# Side-chain changes in an antibody Fv against a cold-shock DNA-binding domain protein

The target was a cold-shock DNA-binding domain protein from Rhodospirillales: MAFGTVKWFNATKGYGFIQPEDGSKDVFLHVSDVQRSGLREPREGERLQYDLQQGQQGKVSATNLRQA

The starting Fv, numbered sequentially along each chain, was: VH: QVQLVESGGGVVRPGRSLRLSCAASGFTFSSYPMNWVRQAPGKGLEWVAYINKDGSEKYYRDSVKGRFTISRDDSKNTLYLQMNSLRTEDTAVYYCARLNVPELDDDGDWVFESVWGLGTTVTVSS VL: DIVMTQSPLSLSVTPGEPASISCRSSQSLVPSSSFSALDWYLQKPGHSPQLLIYLSSFRASGVPDRFSGSGSGTEYTLKISRVEAEDVGVYYCMQDLRPPLTFGQGTKLEIK

Folding the sequences together gives this model.
């Protein structure tokens, strides 16, 4: 469980990034996870709660999004 | 198997028109933005046009703006490029491409993929 | 438009030796601090381009780890730690920060 702030989200490209509150690497945000979580399109500066999904090459993505 | 197949190229004189088609298969075409990219003989890659998934946003390189129109027909899984007022500098191989598409793999890892067709050749000469 | 400038434009490499290709953009490619909107493509002879590296440093699926990308802001580098025969072709950087999308001129890699 983590908290972060949406840095940007591009609905046309279908993704964006979250800046974690703990100062760790930016977290990838895919439009499909936004839709699965029942949220409207995230806006820059919006605070979210989410679960972390680890990937290869040090990548991290957000799942199970909730408004914080 | 993801595949893009271009058609409609040919040899035409300056000022004429051509319509390129790109048949998509192996993926849900309506979910993806699409691009045309061209390559003049012996030259590098040059982006031409973009259309988003619902067709509401279109972008063009300046040199083709007003002459070329990108469009899509999701019921036919087909991307189009209408090329009017063709010039000799439009001579190129034209690729249909699904560029820079973020996907989530089975493990939830994010990856980017691109898919290119084999291209169709347009020659504009007097 | 964001101009992408590659150097060198041609490179001849002995098999097993490293190679390095530079790409400079006329404007910063960093949309939100962590990742640059810079991709690398390889076009092998007689083939369509294929994605090698995205967001300046991530390898695309199936790309060997001898390929690496680095850089930020306006300066980017693709490195091949040990060149192999199948690496022959033309390498392009491309910016995807905003339309019009733009490519570098290409760098042709040949084997000595």
């Amino acid at each position: 469980m983590a908290f972060g702030t949406v840095k940007w989200f591009n609905a046309t490209k279908g993704y964006g990034f979250i800046q974690p509150e703990d100062g760790s690497k930016d977290v990838f945000l895919h439009v499909s996870d936004v839709q699965r979580s029942g949220l409207r399109e995230p806006r820059e500066g919006e605070r979210l709660q989410y679960d972390l999904q680890q990937g290869q090459q040090g990548k991290v993505s957000a799942t199970n999004l909730r408004q914080a | 198997q993801v595949q893009l197949v271009e058609s409609g190229g040919g040899v035409v004189r300056p000022g004429r028109s051509l319509r390129l088609s790109c048949a998509a298969s192996g993926f849900t075409f309506s979910s993806y933005p699409m691009n045309w990219v061209r390559q003049a003989p012996g030259k590098g890659l040059e982006w031409v046009a973009y259309i988003n998934k619902d067709g509401s946003e279109k972008y063009y390189r300046d040199s083709v703006k007003g002459r070329f129109t990108i469009s899509r027909d999701d019921s036919k899984n087909t991307l189009y490029l209408q090329m009017n007022s063709l010039r000799t500098e439009d001579t190129a191989v034209y690729y249909c491409a699904r560029l820079n598409v973020p996907e989530l793999d089975d493990d939830g890892d994010w990856v980017f993929e691109s898919v290119w067709g084999l291209g169709t050749t347009v020659t504009v000469s007097s | 438009d964001i101009v992408m400038t590659q150097s060198p434009l041609s490179l001849s490499v002995t098999p097993g030796e490293p190679a390095s290709i530079s790409c400079r953009s006329s404007q910063s490619l960093v949309p939100s601090s962590s990742f640059s909107a810079l991709d690398w493509y390889l076009q092998k002879p007689g083939h369509s381009p294929q994605l090698l590296i995205y967001l300046s440093s991530f390898r695309a699926s199936g790309v060997p780890d001898r390929f690496s990308g680095s850089g930020s802001g306006t300066e980017y580098t693709l490195k091949i730690s040990r060149v192999e025969a199948e690496d022959v072709g033309v390498y392009y950087c491309m910016q995807d920060l905003r339309p019009p999308l733009t490519f570098g001129q290409g760098t042709k890699l040949e084997i000595k």

All structures and outcomes described here were computed, and none was measured experimentally.

1. Heavy Glu57 was changed to Ser, and light Arg59 to Tyr. The glutamate had grazed target Thr12, while the arginine's backbone had hydrogen-bonded to target Gln57. Computed binding went down relative to the starting design. Ser57 made no lasting contact, whereas Tyr59 kept the backbone bond and packed against Gln57. Hydrogen bonds from heavy Gly108 to target Ser61 and heavy Trp110 to target Val60 were lost, but neither change could be singled out as the cause.

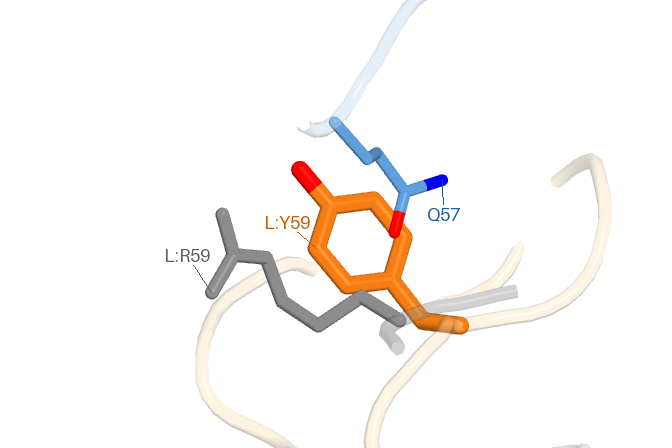
Light Arg59 to Tyr beside target Gln57, with the old side chain in gray, the new one in orange and the target in blue. Only one of the repeated predictions is pictured each time, with dashes for its possible hydrogen bonds; the text goes by what most predictions agree on, which may be fewer bonds.

2. Light Arg59, whose backbone bonded to target Gln57 in the starting design, was changed alone to Phe. This was predicted to impair binding. Phe59 retained the bond and added packing against Gln57, so the contacts did not explain the decline.

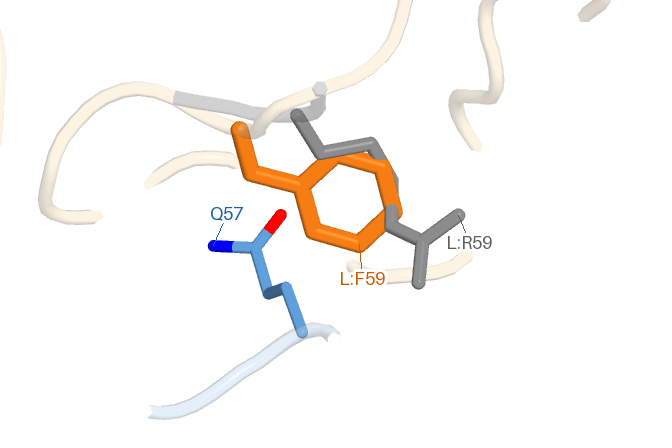
Light Arg59 to Phe, with target Gln57.

3. Heavy Gly108 in CDR-H3, which hydrogen-bonded through its backbone to target Ser61, was changed to Ile. Predicted binding was reduced. Ile108 lost that bond and only brushed target Gln53, Gln54 and Ser61. A branched, nonpolar side chain probably offered this polar patch little in return.

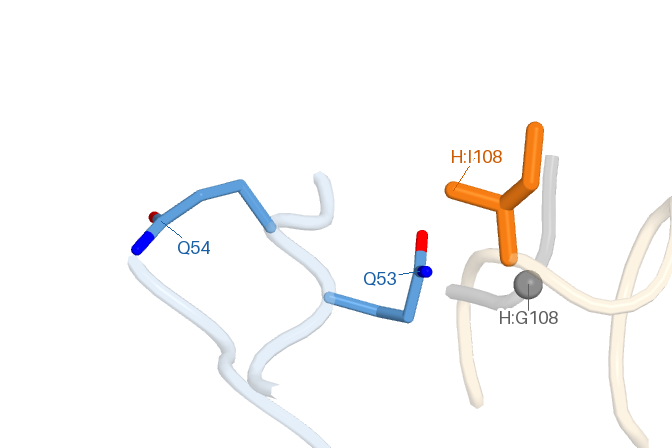
Heavy Gly108 to Ile, near target Gln53 and Gln54.

4. Light Ser57 in CDR-L2, in marginal contact with target Gln57, was changed to Gln. Predicted binding was essentially unchanged, and the starting design remained the running best. The longer side chain made equally slight contact, suggesting a peripheral position.

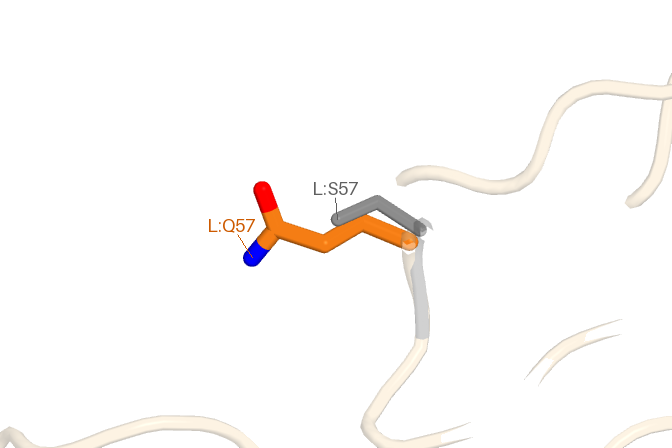
Light Ser57 to Gln, with no target residue near enough to be drawn.

5. Heavy Phe112, which rested against target Tyr15, was changed to Thr. The change was predicted to be damaging. Thr112 had no persistent target contact. Heavy Pro102 also lost its hold on target His30, and light Asp96 its backbone bond to target Lys13. The aromatic ring may therefore have both covered Tyr15 and supported neighboring contacts.

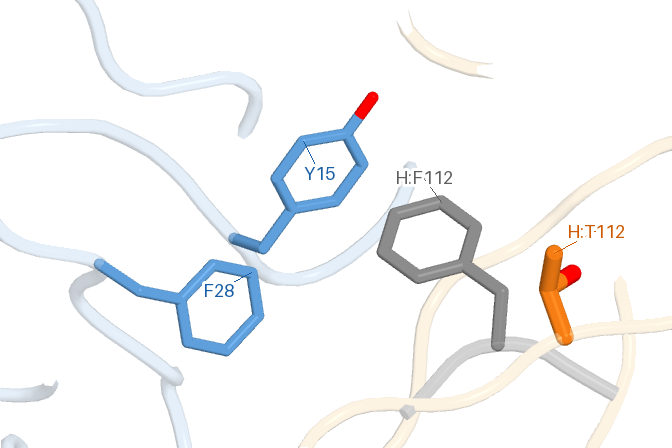
Heavy Phe112 to Thr, with target Tyr15 and Phe28.

6. Heavy Gly108 was changed to His, and light Pro31 to Ala. The glycine's backbone had bonded to target Ser61, and the proline had lain against target Trp8. Computed binding went up, and this variant became the running best. His108 hydrogen-bonded to target Asp33 and packed against Asp33, Gln53 and Thr63, while Ala31 only skimmed Trp8. New packing nearby included heavy Phe112 against target Phe28 and light Ser32 against target Phe17. A ring capable of hydrogen bonding plausibly suited the polar patch better than isoleucine had, although the contributions of the two changes were not separated.

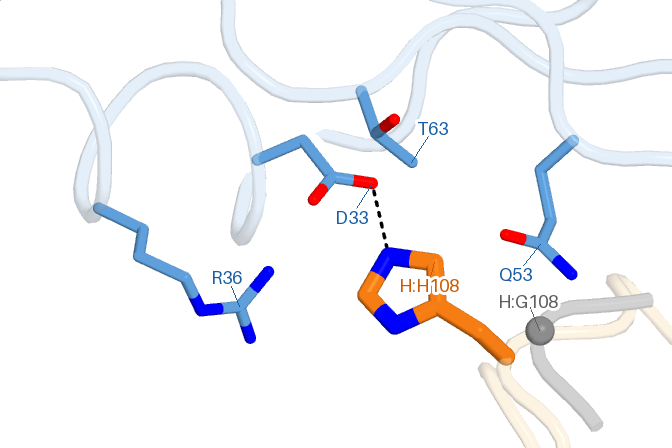
Heavy Gly108 to His, among target Asp33, Arg36, Gln53 and Thr63.

7. Heavy Asp109 was changed to Gln. The aspartate had packed against target Gly55, hydrogen-bonded to the backbone of target Gln56 and formed a salt bridge with target Lys59. Predicted binding fell below that of the running best. Gln109 kept only the bond to Gln56, and heavy Trp110 lost its bond to the backbone of target Val60. The site appeared to prefer a short, negatively charged side chain to a longer, neutral amide.

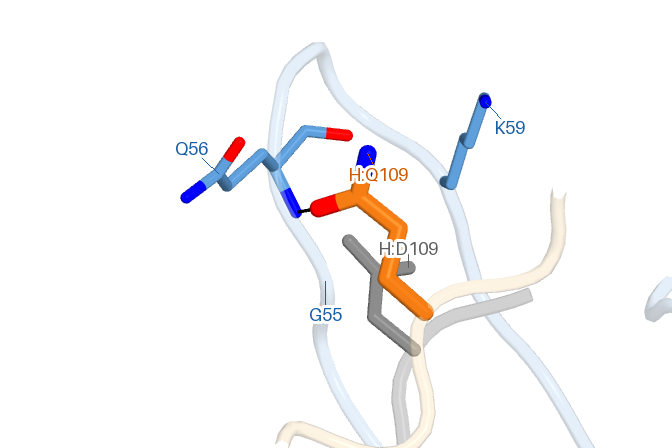
Heavy Asp109 to Gln, with target Gly55, Gln56 and Lys59.

8. Light Ala37 in CDR-L1, which had no stable contact with the target, was changed to Leu. This was predicted to improve binding and was carried forward. Leu37 reached target Trp8, Lys13 and Phe17, and light Ala31 gained packing against Phe17. The larger hydrophobic side chain probably filled space beside the target's exposed aromatic rings, outweighing losses that included the salt bridge between heavy Asp109 and target Lys59.

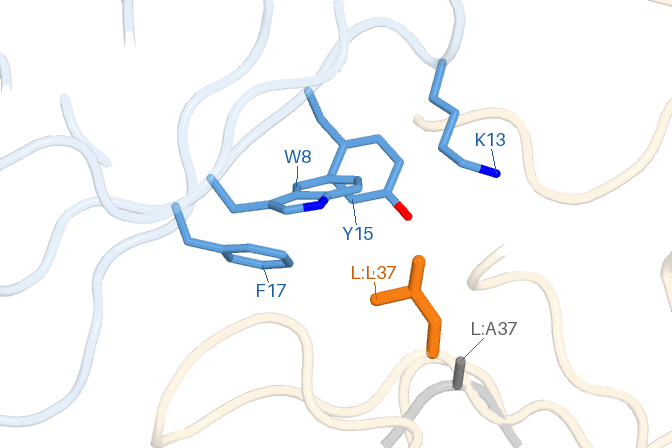
Light Ala37 to Leu, with target Trp8, Lys13, Tyr15 and Phe17.

9. Light Phe58 in CDR-L2, then packed against target Lys59, was changed to Leu. The change was predicted to be advantageous and joined the running best. Leu58 lay against target Gln57 as well as Lys59, and the salt bridge from heavy Asp109 returned. Farther away, light Ala31 gained a backbone bond to target Trp8, and light Ser33 bonded to the backbone of target Asp26, although some other contacts lapsed. The smaller side chain may have let the target segment around Lys59 settle more favorably.

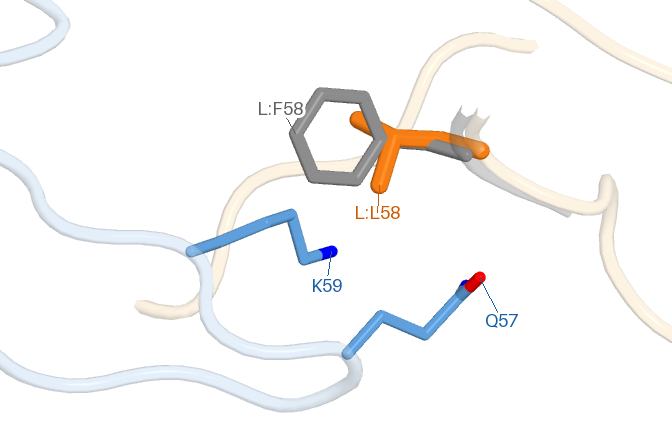
Light Phe58 to Leu, beside target Gln57 and Lys59.

10. Heavy Asp109 was changed to Ile, and light Arg59 to Lys. The aspartate had engaged target Gly55, Gln56 and Lys59, and the arginine's backbone had bonded to target Gln57. Computed binding went down sharply. The variant could not be placed reliably on the target, so its contacts were unknown. Removing the negative charge beside Lys59 was a plausible cause, consistent with variant 7, but the light-chain change may also have contributed.

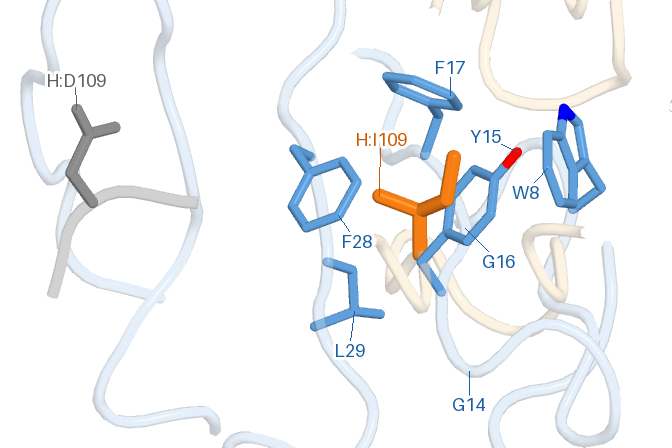
Heavy Asp109 to Ile, with the variant laid onto the earlier design's pose and target residues including Trp8, Tyr15, Phe17 and Phe28 drawn.

11. Light Phe35, which sat against target Phe17, was changed to Tyr. Predicted binding was reduced. Tyr35 still contacted Phe17, but the hydrogen bonds from light Ala31 to target Trp8 and light Ser33 to target Asp26 disappeared, despite some added packing nearby. Accommodating the hydroxyl group may have shifted CDR-L1.

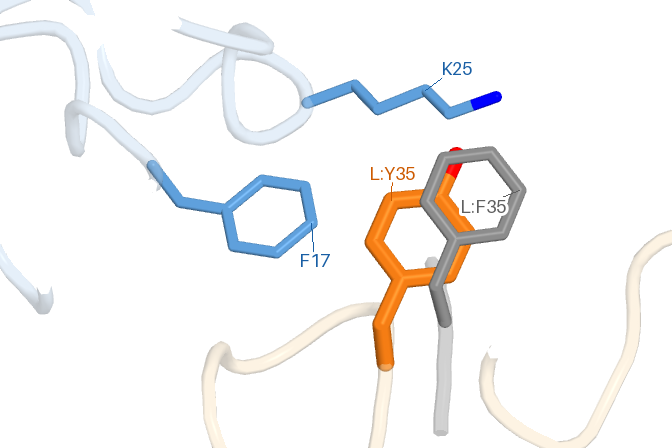
Light Phe35 to Tyr, with target Phe17 and Lys25.

12. Heavy Trp110 was changed to Val. The tryptophan had packed against target Phe28 and Lys59 and bonded to Lys59 through its backbone. The change was predicted to impair binding severely. Val110 retained only the contact with Phe28, and the CDR-L1 contacts rearranged. Valine was probably too small to span the aromatic ring and the lysine as the indole had.

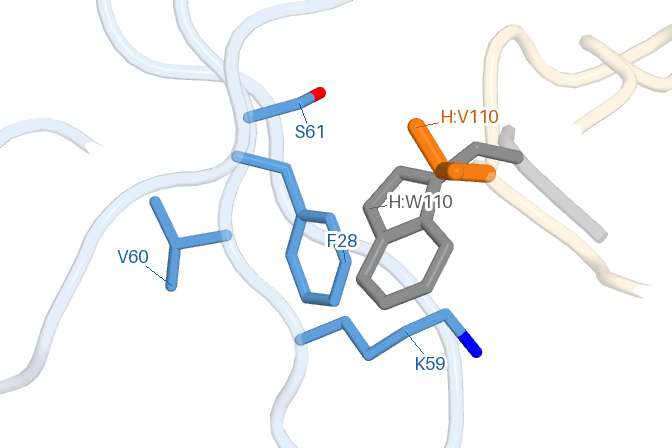
Heavy Trp110 to Val, with target Phe28, Lys59, Val60 and Ser61.

13. Light Leu37, which in the running best now only grazed target Lys13 and Tyr15, was changed to Asp. Computed binding went down. Asp37 formed a salt bridge with Lys13 and a hydrogen bond to Tyr15, but light Asp96 lost its own salt bridge to Lys13. The new carboxylate apparently competed for a lysine that was already paired, and may have been costly to strip of water beside an aromatic surface.

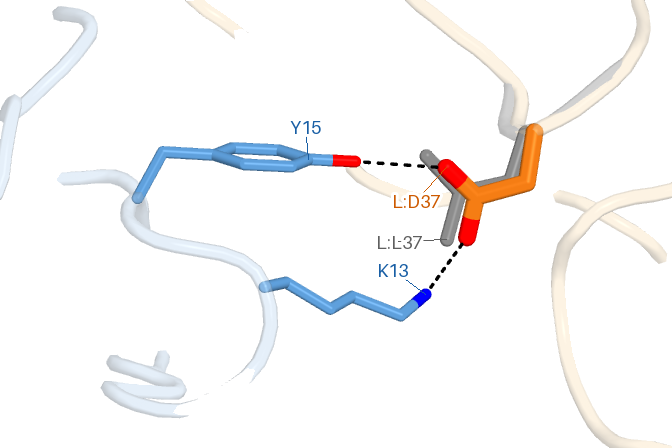
Light Leu37 to Asp, with target Lys13 and Tyr15.

14. Heavy Asp107 was changed to Tyr, and light Arg59 to His. The aspartate had lightly touched target Gln53, and the arginine's backbone had bonded to target Gln57. Together the changes were predicted to be highly damaging. Both new residues preserved those contacts, while light Ala31 and Ser33 lost their bonds to target Trp8 and Asp26, and other contacts formed. These shifts explained neither the size of the drop nor which change caused it.

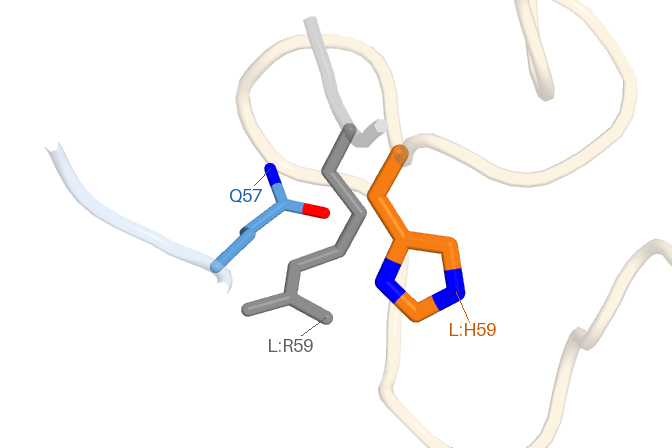
Light Arg59 to His, beside target Gln57.

15. Heavy Asp107, in slight contact with target Gln53, was changed to Met, and light Asp96 in CDR-L3 to Gln. Asp96 had held target Lys13 through a salt bridge and a backbone hydrogen bond. Predicted binding was greatly reduced. Met107 only brushed target Gln53 and Gln54, and Gln96 kept the backbone bond without the salt bridge. Losing that charge pair probably mattered, but this variant and the preceding one both removed heavy Asp107, which might also have been important.

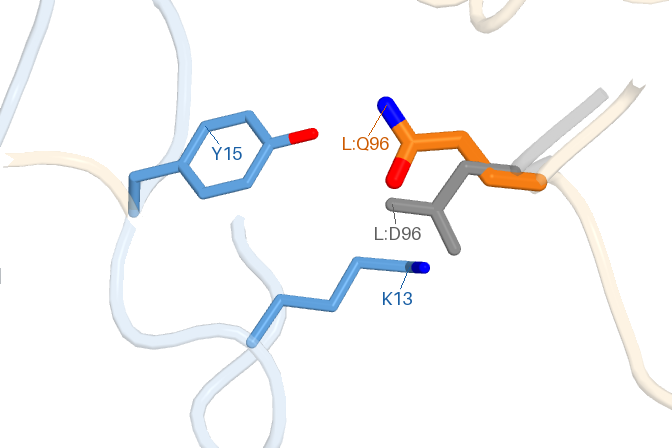
Light Asp96 to Gln, with target Lys13 and Tyr15.

16. Light Asp96, the partner of target Lys13, was changed alone to Pro. Computed binding fell steeply, and no dependable placement on the target emerged. Proline lacks both a charge and a backbone NH and restricts the backbone, so it may have distorted CDR-L3 as well as removing the salt bridge.

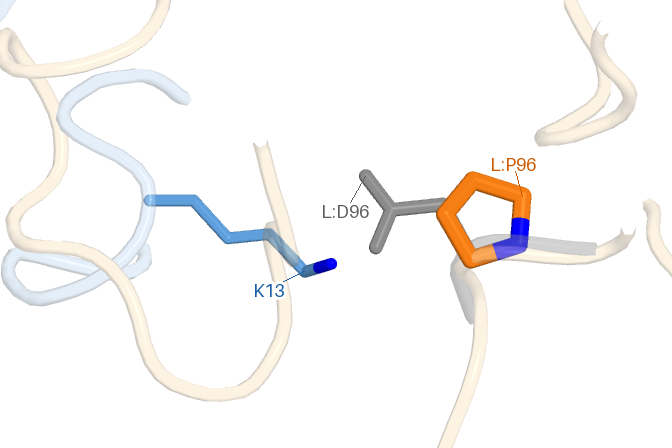
Light Asp96 to Pro, with target Lys13, shown with the variant laid onto the earlier design's pose.

The best design overall was variant 9, which carried heavy Gly108 to His together with light Pro31 to Ala, Ala37 to Leu and Phe58 to Leu. Its predicted binding was greatly improved over the start, and its interface was modelled with confidence.

Its sequence was: VH: QVQLVESGGGVVRPGRSLRLSCAASGFTFSSYPMNWVRQAPGKGLEWVAYINKDGSEKYYRDSVKGRFTISRDDSKNTLYLQMNSLRTEDTAVYYCARLNVPELDDDHDWVFESVWGLGTTVTVSS VL: DIVMTQSPLSLSVTPGEPASISCRSSQSLVASSSFSLLDWYLQKPGHSPQLLIYLSSLRASGVPDRFSGSGSGTEYTLKISRVEAEDVGVYYCMQDLRPPLTFGQGTKLEIK

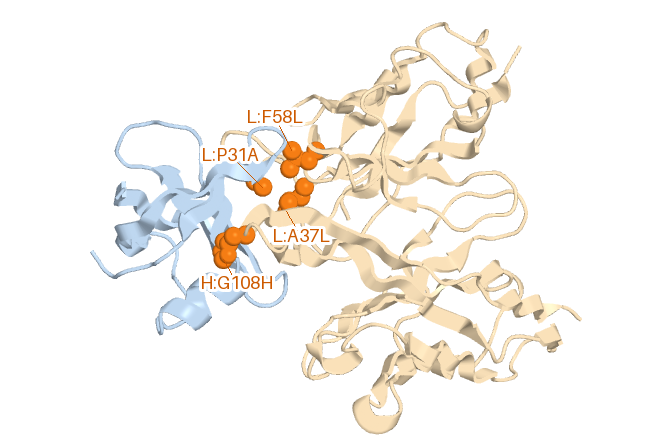
The final complex, with the target in pale blue, the binder in pale orange and side chains that differ from the start as orange spheres.

The predictions favored a binder that covered the target's aromatic surface with hydrophobic side chains and paired the flanking lysines with aspartates. Large aromatics were preferred at heavy 110, against target Phe28 and Lys59, and at heavy 112, against target Tyr15 and Phe28. Phe was preferred to Tyr at light 35, against target Phe17. The charge pairs joined heavy Asp109 to target Lys59 and light Asp96 to target Lys13. Leucine was favored at light 37 and 58, as was a hydrogen-bonding His at heavy 108, facing target Asp33, in combination with Ala at light 31. Heavy Pro102 and Leu104 covered target His30 but were never varied.

The predictions disfavored shrinking the heavy-chain aromatics, replacing either salt-bridging aspartate, placing Ile at heavy 108 or adding a competing acid at light 37. Every variant that replaced light Arg59 or heavy Asp107 also had reduced predicted binding, although only light Arg59 to Phe was examined in isolation.